Substitutions in a minibinder against an ABC transporter ATP-binding protein

A glycine in a target loop is the most distinctive residue of this site: with no side chain, it leaves its backbone open to a partner. The target is the ATP-binding protein of an amino acid ABC transporter, and the binder is a 63-residue helical miniprotein. All structures and binding effects here are predicted by computation, and none is measured.

Target sequence: MPSFNIVKNNELEYSFKVSKVMADFDVGEEHVGEHFSGNIDYPDNWQIGLIVGGSGTGKTTIAKELYGVELQDDFVYPDKPVIESIPCKNVEELQKMFYAVGFGSVPSWLKPYHVLSNGEKMRVDLARQILTKDFVVFDEFTSVVDRQVAQVICIALKKALKRYPDKKFIAVGCHHDVIEFLQPDWCFNTDSMQQVFQFPHEAKKALQLENAQSQSGENLDVIII

Starting binder: DDEFRRLAESLLDRARDYDDLFDAAGAYLRENGLDDREAFAGFVDYFLDNYSADEIERRFRRR

Structure prediction before any mutation:
């Protein structure tokens, strides 16, 4: 059960450029450090996790601290069709994985990586990492696709991972709709620094109902439970 | 389910790939007053459970 207590003080050497930016934007030295602390409570036999939150809430920093090795990806695609570019023992397994990540366009499989759209590139990266790793942590999950495509990816991936029970997957991203469609076994929200794995569906329903009624108070205790 | 099956069959007759198929599914559901995320997710869930990769590939090829 991982805990983190991250003090990100990336020591600023005061240069003329740094001092000028701090002065121009009225930023004091106390605003250049970050502190993130919390605990992620894994359910038994989990497979799918989600770290979600807005820009600047520390989700990538937290993910790097906890899963830095899994986040590293230095794969370089050769200049040939992506169907031939990914290490695999079985081409049929790669084809099934392309469908499993929502990449169901055979003509695009015959293109080199560099000519694919950003959304196609993301799905190729996802398929490759799931095929070649037992523990995948994928940052900026679905950030480069529209939300309808993101729903397809989430639903397809959840079904596909059932065929790989020994693999684990953690999505890191800023889109809260992933909670509903990926249905992770645990979810950590970096906006609140709290885990919501017990009630991802109930917490979302309560939040939607509360927002629709324009309530005067936030009932965040529902989310904590 | 019969409604989703009819929709899936109609879309497979016309679509060139997944993006095309699911864009058309979303548009159809919106035009028929089912413009919510649960309806679209329900269709995607149905489609992925009921159509194999081989069957989908055959249908896209005939396009």
């Amino acid at each position: 059960m991982p805990s983190f207590n991250i003090v990100k003080n990336n020591e600023l050497e005061y240069s003329f450029k740094v001092s000028k930016v701090m002065a121009d934007f009225d930023v004091g030295e106390e605003h250049v450090g970050e502190h993130f602390s919390g605990n992620i409570d894994y359910p038994d036999n989990w497979q799918i996790g989600l770290i979600v939150g807005g820009s600047g809430t520390g989700k990538t920093t937290i993910a790097k601290e906890l899963y830095g090795v899994e986040l590293q990806d230095d794969f370089v695609y050769p200049d040939k069709p992506v169907i031939e570019s990914i290490p695999c023992k079985n081409v049929e397994e790669l084809q099934k994985m392309f469908y499993a990540v929502g990449f169901g366009s055979v003509p695009s499989w015959l293109k080199p990586y560099h000519v694919l759209s950003n959304g196609e590139k993301m799905r190729v990266d996802l398929a490759r990492q799931i095929l070649t790793k037992d523990f995948v942590v994928f940052d900026e999950f679905t950030s480069v696709v529209d939300r309808q495509v993101a729903q397809v990816i989430c639903i397809a991936l959840k079904k596909a991972l059932k065929r790989y029970p020994d693999k684990k997957f953690i999505a890191v991203g800023c889109h809260h709709d992933v909670i509903e469609f990926l249905q992770p076994d645990w979810c950590f929200n970096t906006d609140s620094m709290q885990q919501v794995f017990q009630f991802p569906h109930e917490a979302k329903k309560a939040l939607q109902l509360e927002n629709a009624q324009s309530q005067s108070g936030e009932n965040l205790d529902v989310i904590i439970i | 389910d019969d409604e989703f099956r009819r929709l899936a069959e109609s879309l497979l007759d016309r679509a060139r790939d997944y993006d095309d198929l699911f864009d058309a599914a979303g548009a159809y559901l919106r035009e028929n007053g089912l413009d919510d995320r649960e309806a679209f997710a329900g269709f995607v869930d149905y489609f992925l459970d009921n159509y194999s990769a081989d069957e989908i590939e055959r249908r896209f090829r005939r396009r």

That glycine is Gly104. The binder meets its loop with Asp17 and Tyr18, while the binder's third helix lies against target Val152, Ile155 and Lys159. Below, residues numbered above 63 are always the target's, and the rest are the binder's. Each mutant is made from, and compared with, the working design, meaning the best one so far.

1. Tyr18 to Phe and Phe22 to Tyr, both in helix 2. Tyr18 rests on target Tyr99, Gly102 and Gly104, with a backbone hydrogen bond to Gly104. Phe22 touches Val152, and its backbone bonds to Gln148. The pair is worth a look, because it is predicted to impair binding, so neither is kept. Tyr22 preserves the old contacts, but Phe18 loses Gly102 and the Gly104 bond. Elsewhere, Ala41 leaves Phe181 and Arg37 gains a backbone bond to Gln151. A looser hold on the loop may be responsible, though either substitution could contribute.

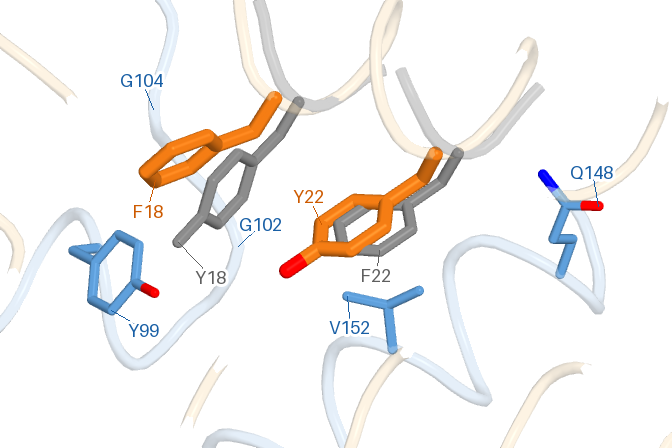
Tyr18 to Phe and Phe22 to Tyr near Tyr99, Gly102, Gly104, Gln148 and Val152, with old side chains gray, new ones orange and target residues blue. Throughout, dashed lines are the polar contacts of just the one model drawn; only those that persist from model to model count as bonds in the text.

2. Leu34 to Tyr and Ala41 to Gly. Leu34, in a loop, has no lasting target contact, while Ala41 in helix 3 sits against Phe181. The way I see it, the pair is a predicted gain for binding, and it becomes the working design. Tyr34 also stays off the target, Gly41 only grazes Gln151 and Ile155, and Arg37's backbone now bonds to Gln151. Mutant 1 had that bond too, so the contacts don't really explain the gain, and neither substitution can take sole credit.

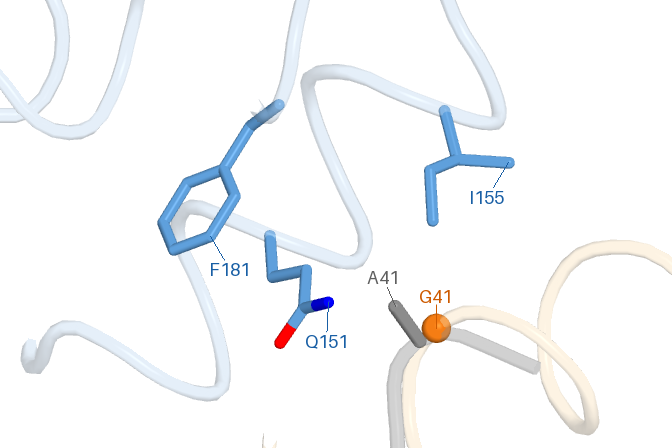
Ala41 to Gly, with target Gln151, Ile155 and Phe181.

3. Asp23 to Pro and Val44 to Ile. Asp23 in helix 2 hydrogen-bonds to Gln148, and Val44 in helix 3 nestles against Val152 and Ile155. The predicted effect is unfavorable for binding, and both are dropped. Ile44 keeps the same partners, but Pro23 hardly reaches Gln148. The Phe22 bond to Gln148 and Asp19's salt bridge to Arg123 also go. Proline lacks a backbone NH and may distort helix 2, although the bulkier Ile44 could share the blame.

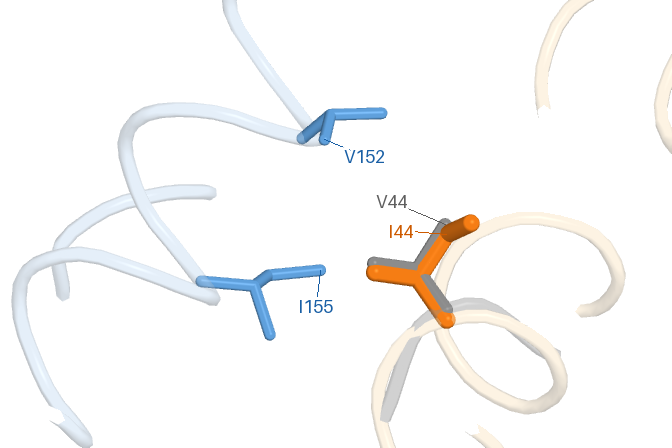
Val44 to Ile, with target Val152 and Ile155.

4. Asp17 to Leu and Asp23 to Gln. Asp17, in the loop before helix 2, touches and hydrogen-bonds to Ser105, while Asp23 bonds to Gln148. Within the binder, this change sharply decreases predicted affinity, and it is discarded. No reliable bound arrangement emerges, so I have no new contacts to interpret. Two acidic hydrogen-bonding groups go at once, and their effects can't be separated.

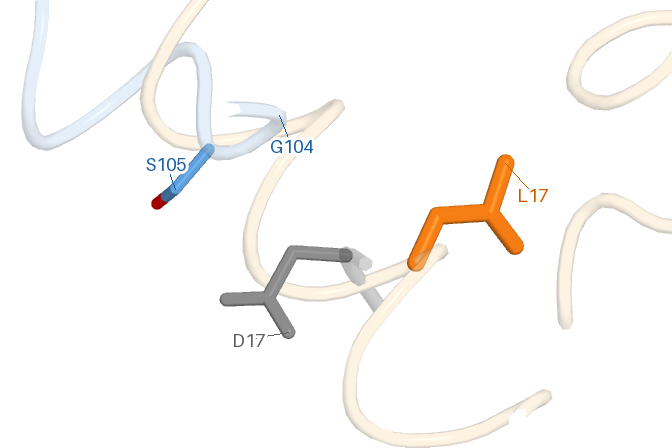
Asp17 to Leu, overlaid on the earlier design's pose, with target Gly104 and Ser105.

5. Arg37 to Trp and Leu48 to Phe, both in helix 3. Arg37 forms a salt bridge with Glu180, lies on Phe181 and bonds to Gln151 through its backbone. Leu48 contacts Ile155, Ala156 and Lys159. Carrying both, the binder is predicted to interact far more weakly than the working design, which stays. Trp37 touches Glu180 but cannot pair with its charge, and Phe48 trades Ile155 for Val152. The binder shifts, losing Tyr18's bond to Gly104 and Phe40's contact with Gln151. The lost charge, the added bulk or both may unseat it.

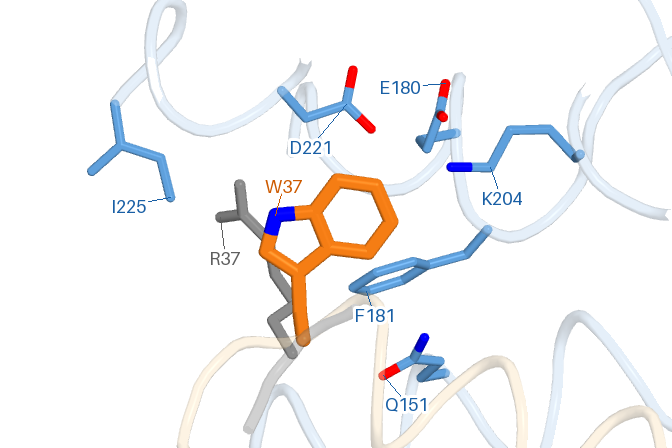
Arg37 to Trp, with the old binder overlaid on the new pose, and target Gln151, Glu180, Phe181, Lys204, Asp221 and Ile225.

6. Glu57 to Lys. Glu57 in helix 4 leans on target Tyr99. This one is worth a look, because it impairs binding in the prediction and is not retained. Lys57 hydrogen-bonds to Gln95 but leaves Tyr99. I suspect the new bond is poor compensation for the ring contact, and a positive charge near target Lys96 may not help.

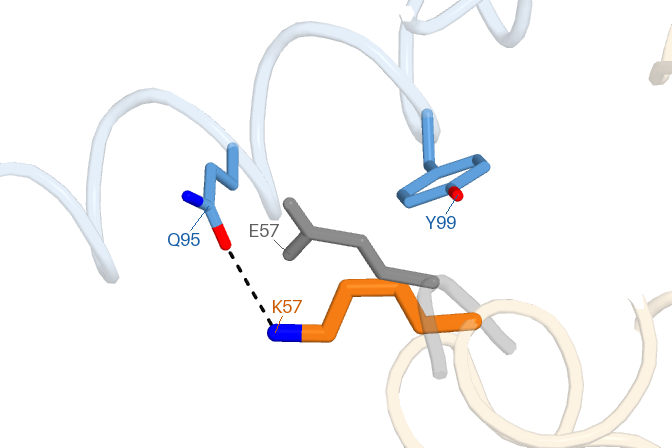
Glu57 to Lys, with target Gln95 and Tyr99.

7. Asp19 to Leu. Asp19 in helix 2 makes a salt bridge with Arg123. The way I see it, this is a loss for predicted binding, so Asp19 stays. Leu19 only brushes Gly102 and Arg123. Tyr18 gains a bond to the Tyr99 backbone and Arg37 a salt bridge to Asp177, but these apparently don't make up for facing an arginine with plain hydrocarbon.

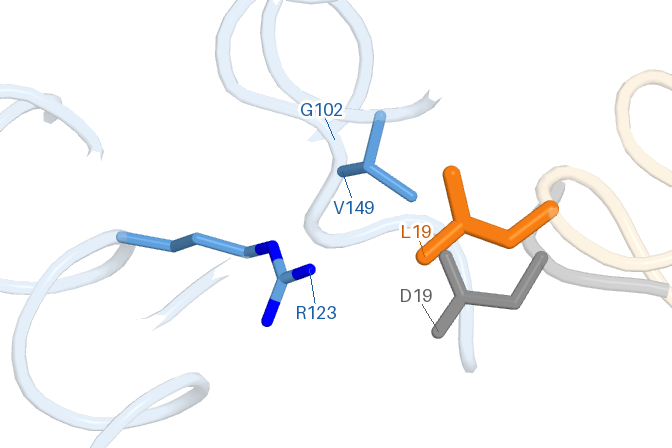
Asp19 to Leu, with target Gly102, Arg123 and Val149.

8. Asp17 to Arg, alone. The aspartate sits against Ser105 and hydrogen-bonds to it. The computed effect is strongly unfavorable for binding, and the mutant is set aside. The complex again has no trustworthy arrangement. A long, positive side chain may fit badly beside the target loop, but no contacts are available to confirm that.

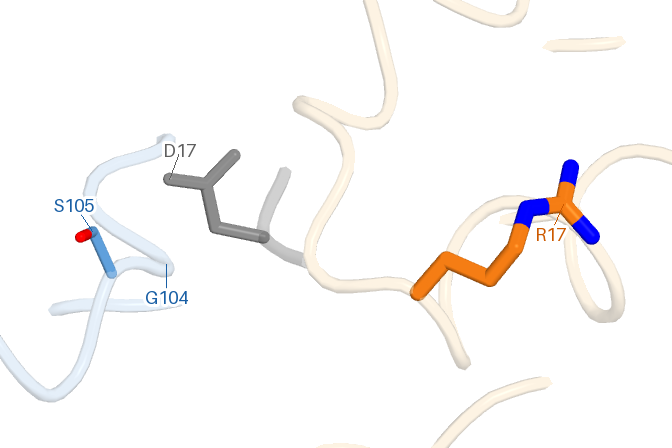
Asp17 to Arg, overlaid on the earlier design's pose, with target Gly104 and Ser105.

9. Asp49 to Glu and Glu57 to Asn. Asp49 in helix 3 pairs with Lys159, and Glu57 touches Tyr99. Within the binder, this change leaves expected affinity about the same and is not adopted. Glu49 keeps the salt bridge, while Asn57 stays on Tyr99 and hydrogen-bonds to both it and Gln95. Each replacement seems to do the old job, though offsetting effects are possible.

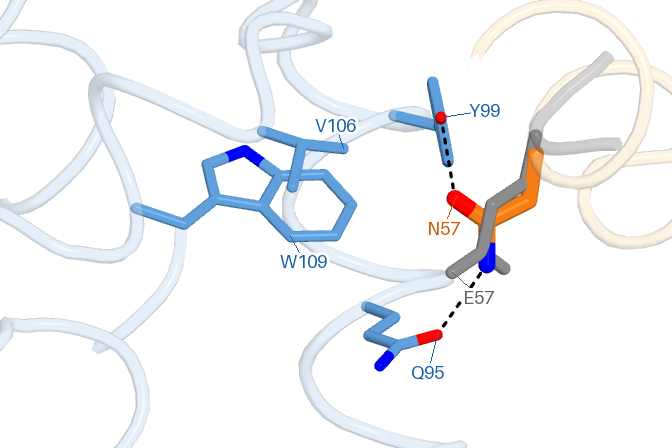
Glu57 to Asn, with target Gln95, Tyr99, Val106 and Trp109.

10. Tyr18 to Leu. The tyrosine covers Tyr99, Gly102 and Gly104, and shares a backbone bond with Gly104. Carrying Leu18, the binder forms a stronger predicted interaction, and this becomes the working design. Leu18 gives up Gly102 but keeps Tyr99, Gly104 and the backbone bond that Phe18 lost. Asp19 adds its own backbone bond to Gly104, and Asp17 reaches Gly104 and swaps its Ser105 bond for one to the Val106 backbone. Phe22's bond to Gln148 and Phe40's contact with Gln151 lapse. The smaller side chain probably lets the binder settle closer to the loop.

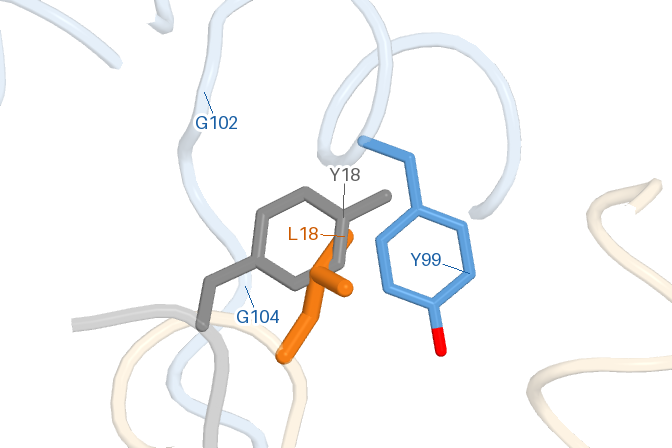
Tyr18 to Leu, with target Tyr99, Gly102 and Gly104.

11. Asp45 to Glu. Asp45 in helix 3 also forms a salt bridge with Lys159. It is worth a look, because predicted binding hardly moves, and Asp45 remains. Glu45 keeps the bridge and adds packing against Ile155 and Lys159. The flexible lysine can presumably meet an acid of either length.

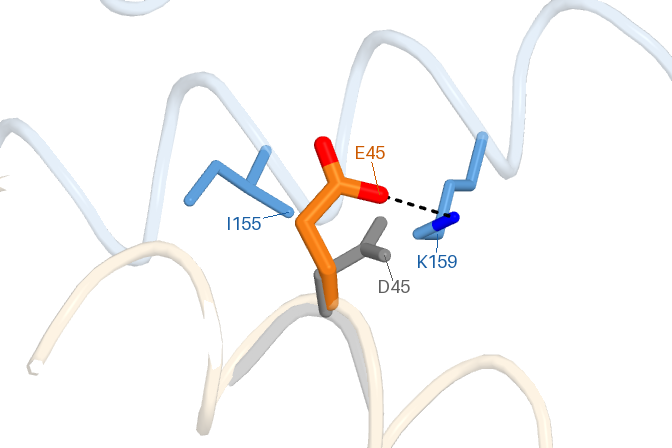
Asp45 to Glu, with target Ile155 and Lys159.

12. Glu38 to Arg. Glu38 is in helix 3 but makes no consistent target contact. The way I see it, this is a non-event for modelled binding, and it isn't carried forward. Arg38 finds no partner either, which is probably why the charge reversal matters so little.

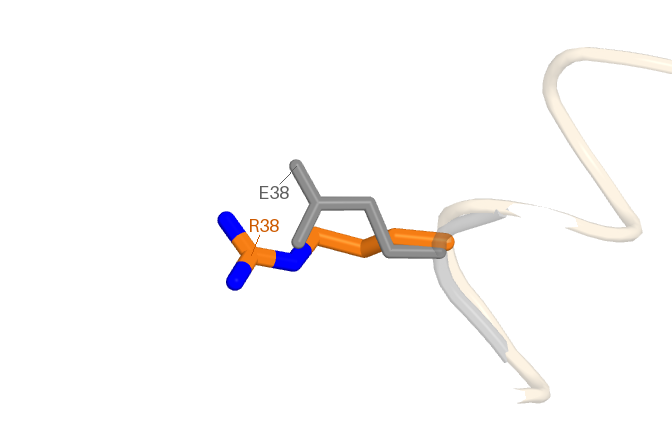
Glu38 to Arg, with no target residue close enough to draw.

13. Asp17 to Ile. Asp17 now lies along Gly104, Ser105 and Val106 and bonds to the Val106 backbone. The predicted effect is neutral for binding, so the aspartate stays. Ile17 touches only Ser105, and Asp19 loses its hold on Gly104, but Phe22 and Asp23 regain bonds to Gln148, perhaps in compensation. An acid is therefore not essential here. Mutants 4 and 8 still had Tyr18, so their contrast with this one may reflect the neighboring residue as well as side-chain shape.

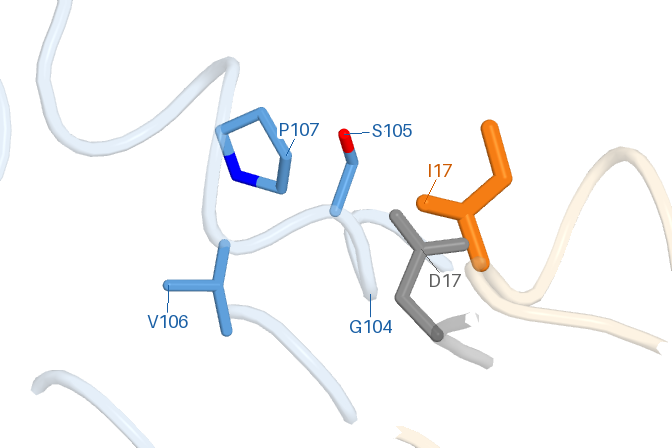
Asp17 to Ile, with target Gly104, Ser105, Val106 and Pro107.

14. Glu57 to Leu. In the working design, Glu57 rests on Tyr99 and hydrogen-bonds to it and Gln95. Within the binder, the change does not appreciably alter predicted affinity and is left out. Leu57 lies against Gln95, Lys96 and Tyr99, while Arg61 picks up a bond to Gln95 and Ala53 leaves Tyr99. Nonpolar contact seems able to stand in for Glu57's hydrogen bonds.

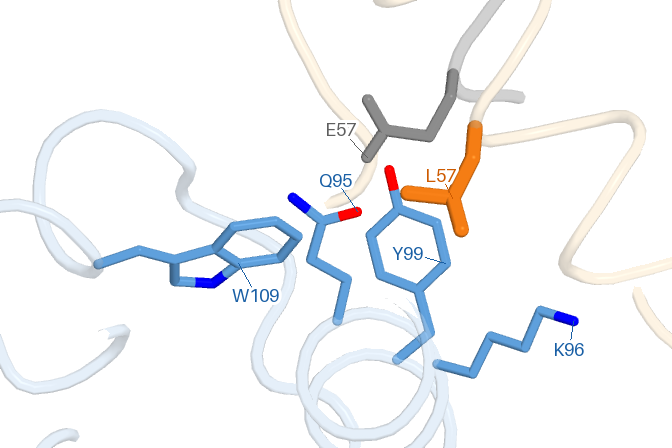
Glu57 to Leu, with target Gln95, Lys96, Tyr99 and Trp109.

15. Phe22 to Thr and Asp54 to Gly. Phe22 sits on Val152, and Asp54 in helix 4 just skims Lys96. Carrying both, the binder has a weaker predicted interaction than the working design, which stands. Thr22 still touches Val152 and gains a backbone bond to Gln148, and Phe40 returns to Gln151. Gly54 is out of contact, Ala53 leaves Lys96, and Glu57 stops packing on Tyr99. Glycine may loosen helix 4, or threonine may fill the ring's space poorly.

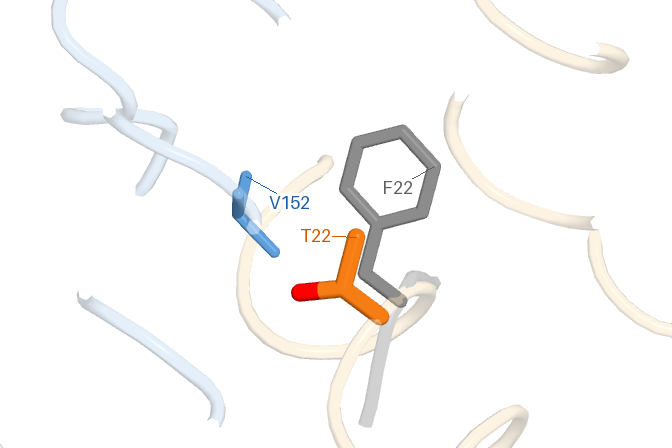
Phe22 to Thr, with target Val152.

16. Glu57 to His. Glu57 again starts against Tyr99, bonded to it and Gln95. This is worth a look, because it leaves computed binding essentially unchanged, so Glu57 remains. His57 keeps both bonds and packs against Gln95, Tyr99 and Trp109. Asn, Leu and His all maintain contact with Tyr99, whereas Lys does not, which suggests that this contact is what counts.

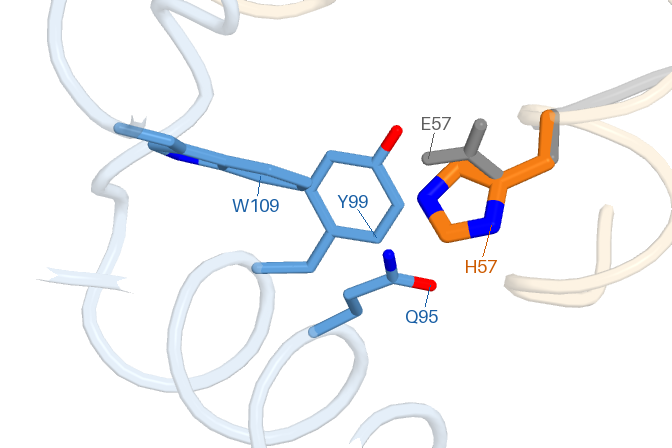
Glu57 to His, with the old binder overlaid on the new pose, and target Gln95, Tyr99 and Trp109.

The best design overall is mutant 10, which carries Tyr18 to Leu, Leu34 to Tyr and Ala41 to Gly. It is predicted to bind better than the starting binder, and its interface is modelled with confidence.

Final binder: DDEFRRLAESLLDRARDLDDLFDAAGAYLRENGYDDREAFGGFVDYFLDNYSADEIERRFRRR

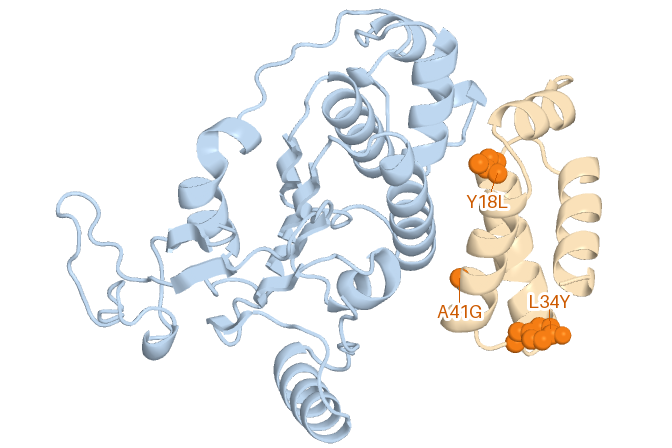
The final complex, with the target pale blue, the binder pale orange and side chains that differ from the start as orange spheres.

So what does this target want? The predictions favor a close backbone fit to the Gly104 loop, with leucine preferred to tyrosine at binder position 18 and an acid at 19 facing Arg123. Position 17 accepts Asp, or Ile when beside Leu18. Nonpolar Phe22, Phe40, Val44 and Leu48 cover the target helix bearing Val152, Ile155 and Ala156. Around them, Arg37 pairs with Glu180, and acids at 45 and 49, apparently of either length, meet Lys159. Position 57 tolerates varied side chains that stay on Tyr99.

The predictions argue against Arg17, Leu19 and Lys57, each tested alone. I would also be wary of proline in helix 2, glycine in helix 4, replacing Phe22 and large aromatics at 37 and 48, though that evidence comes only from paired substitutions.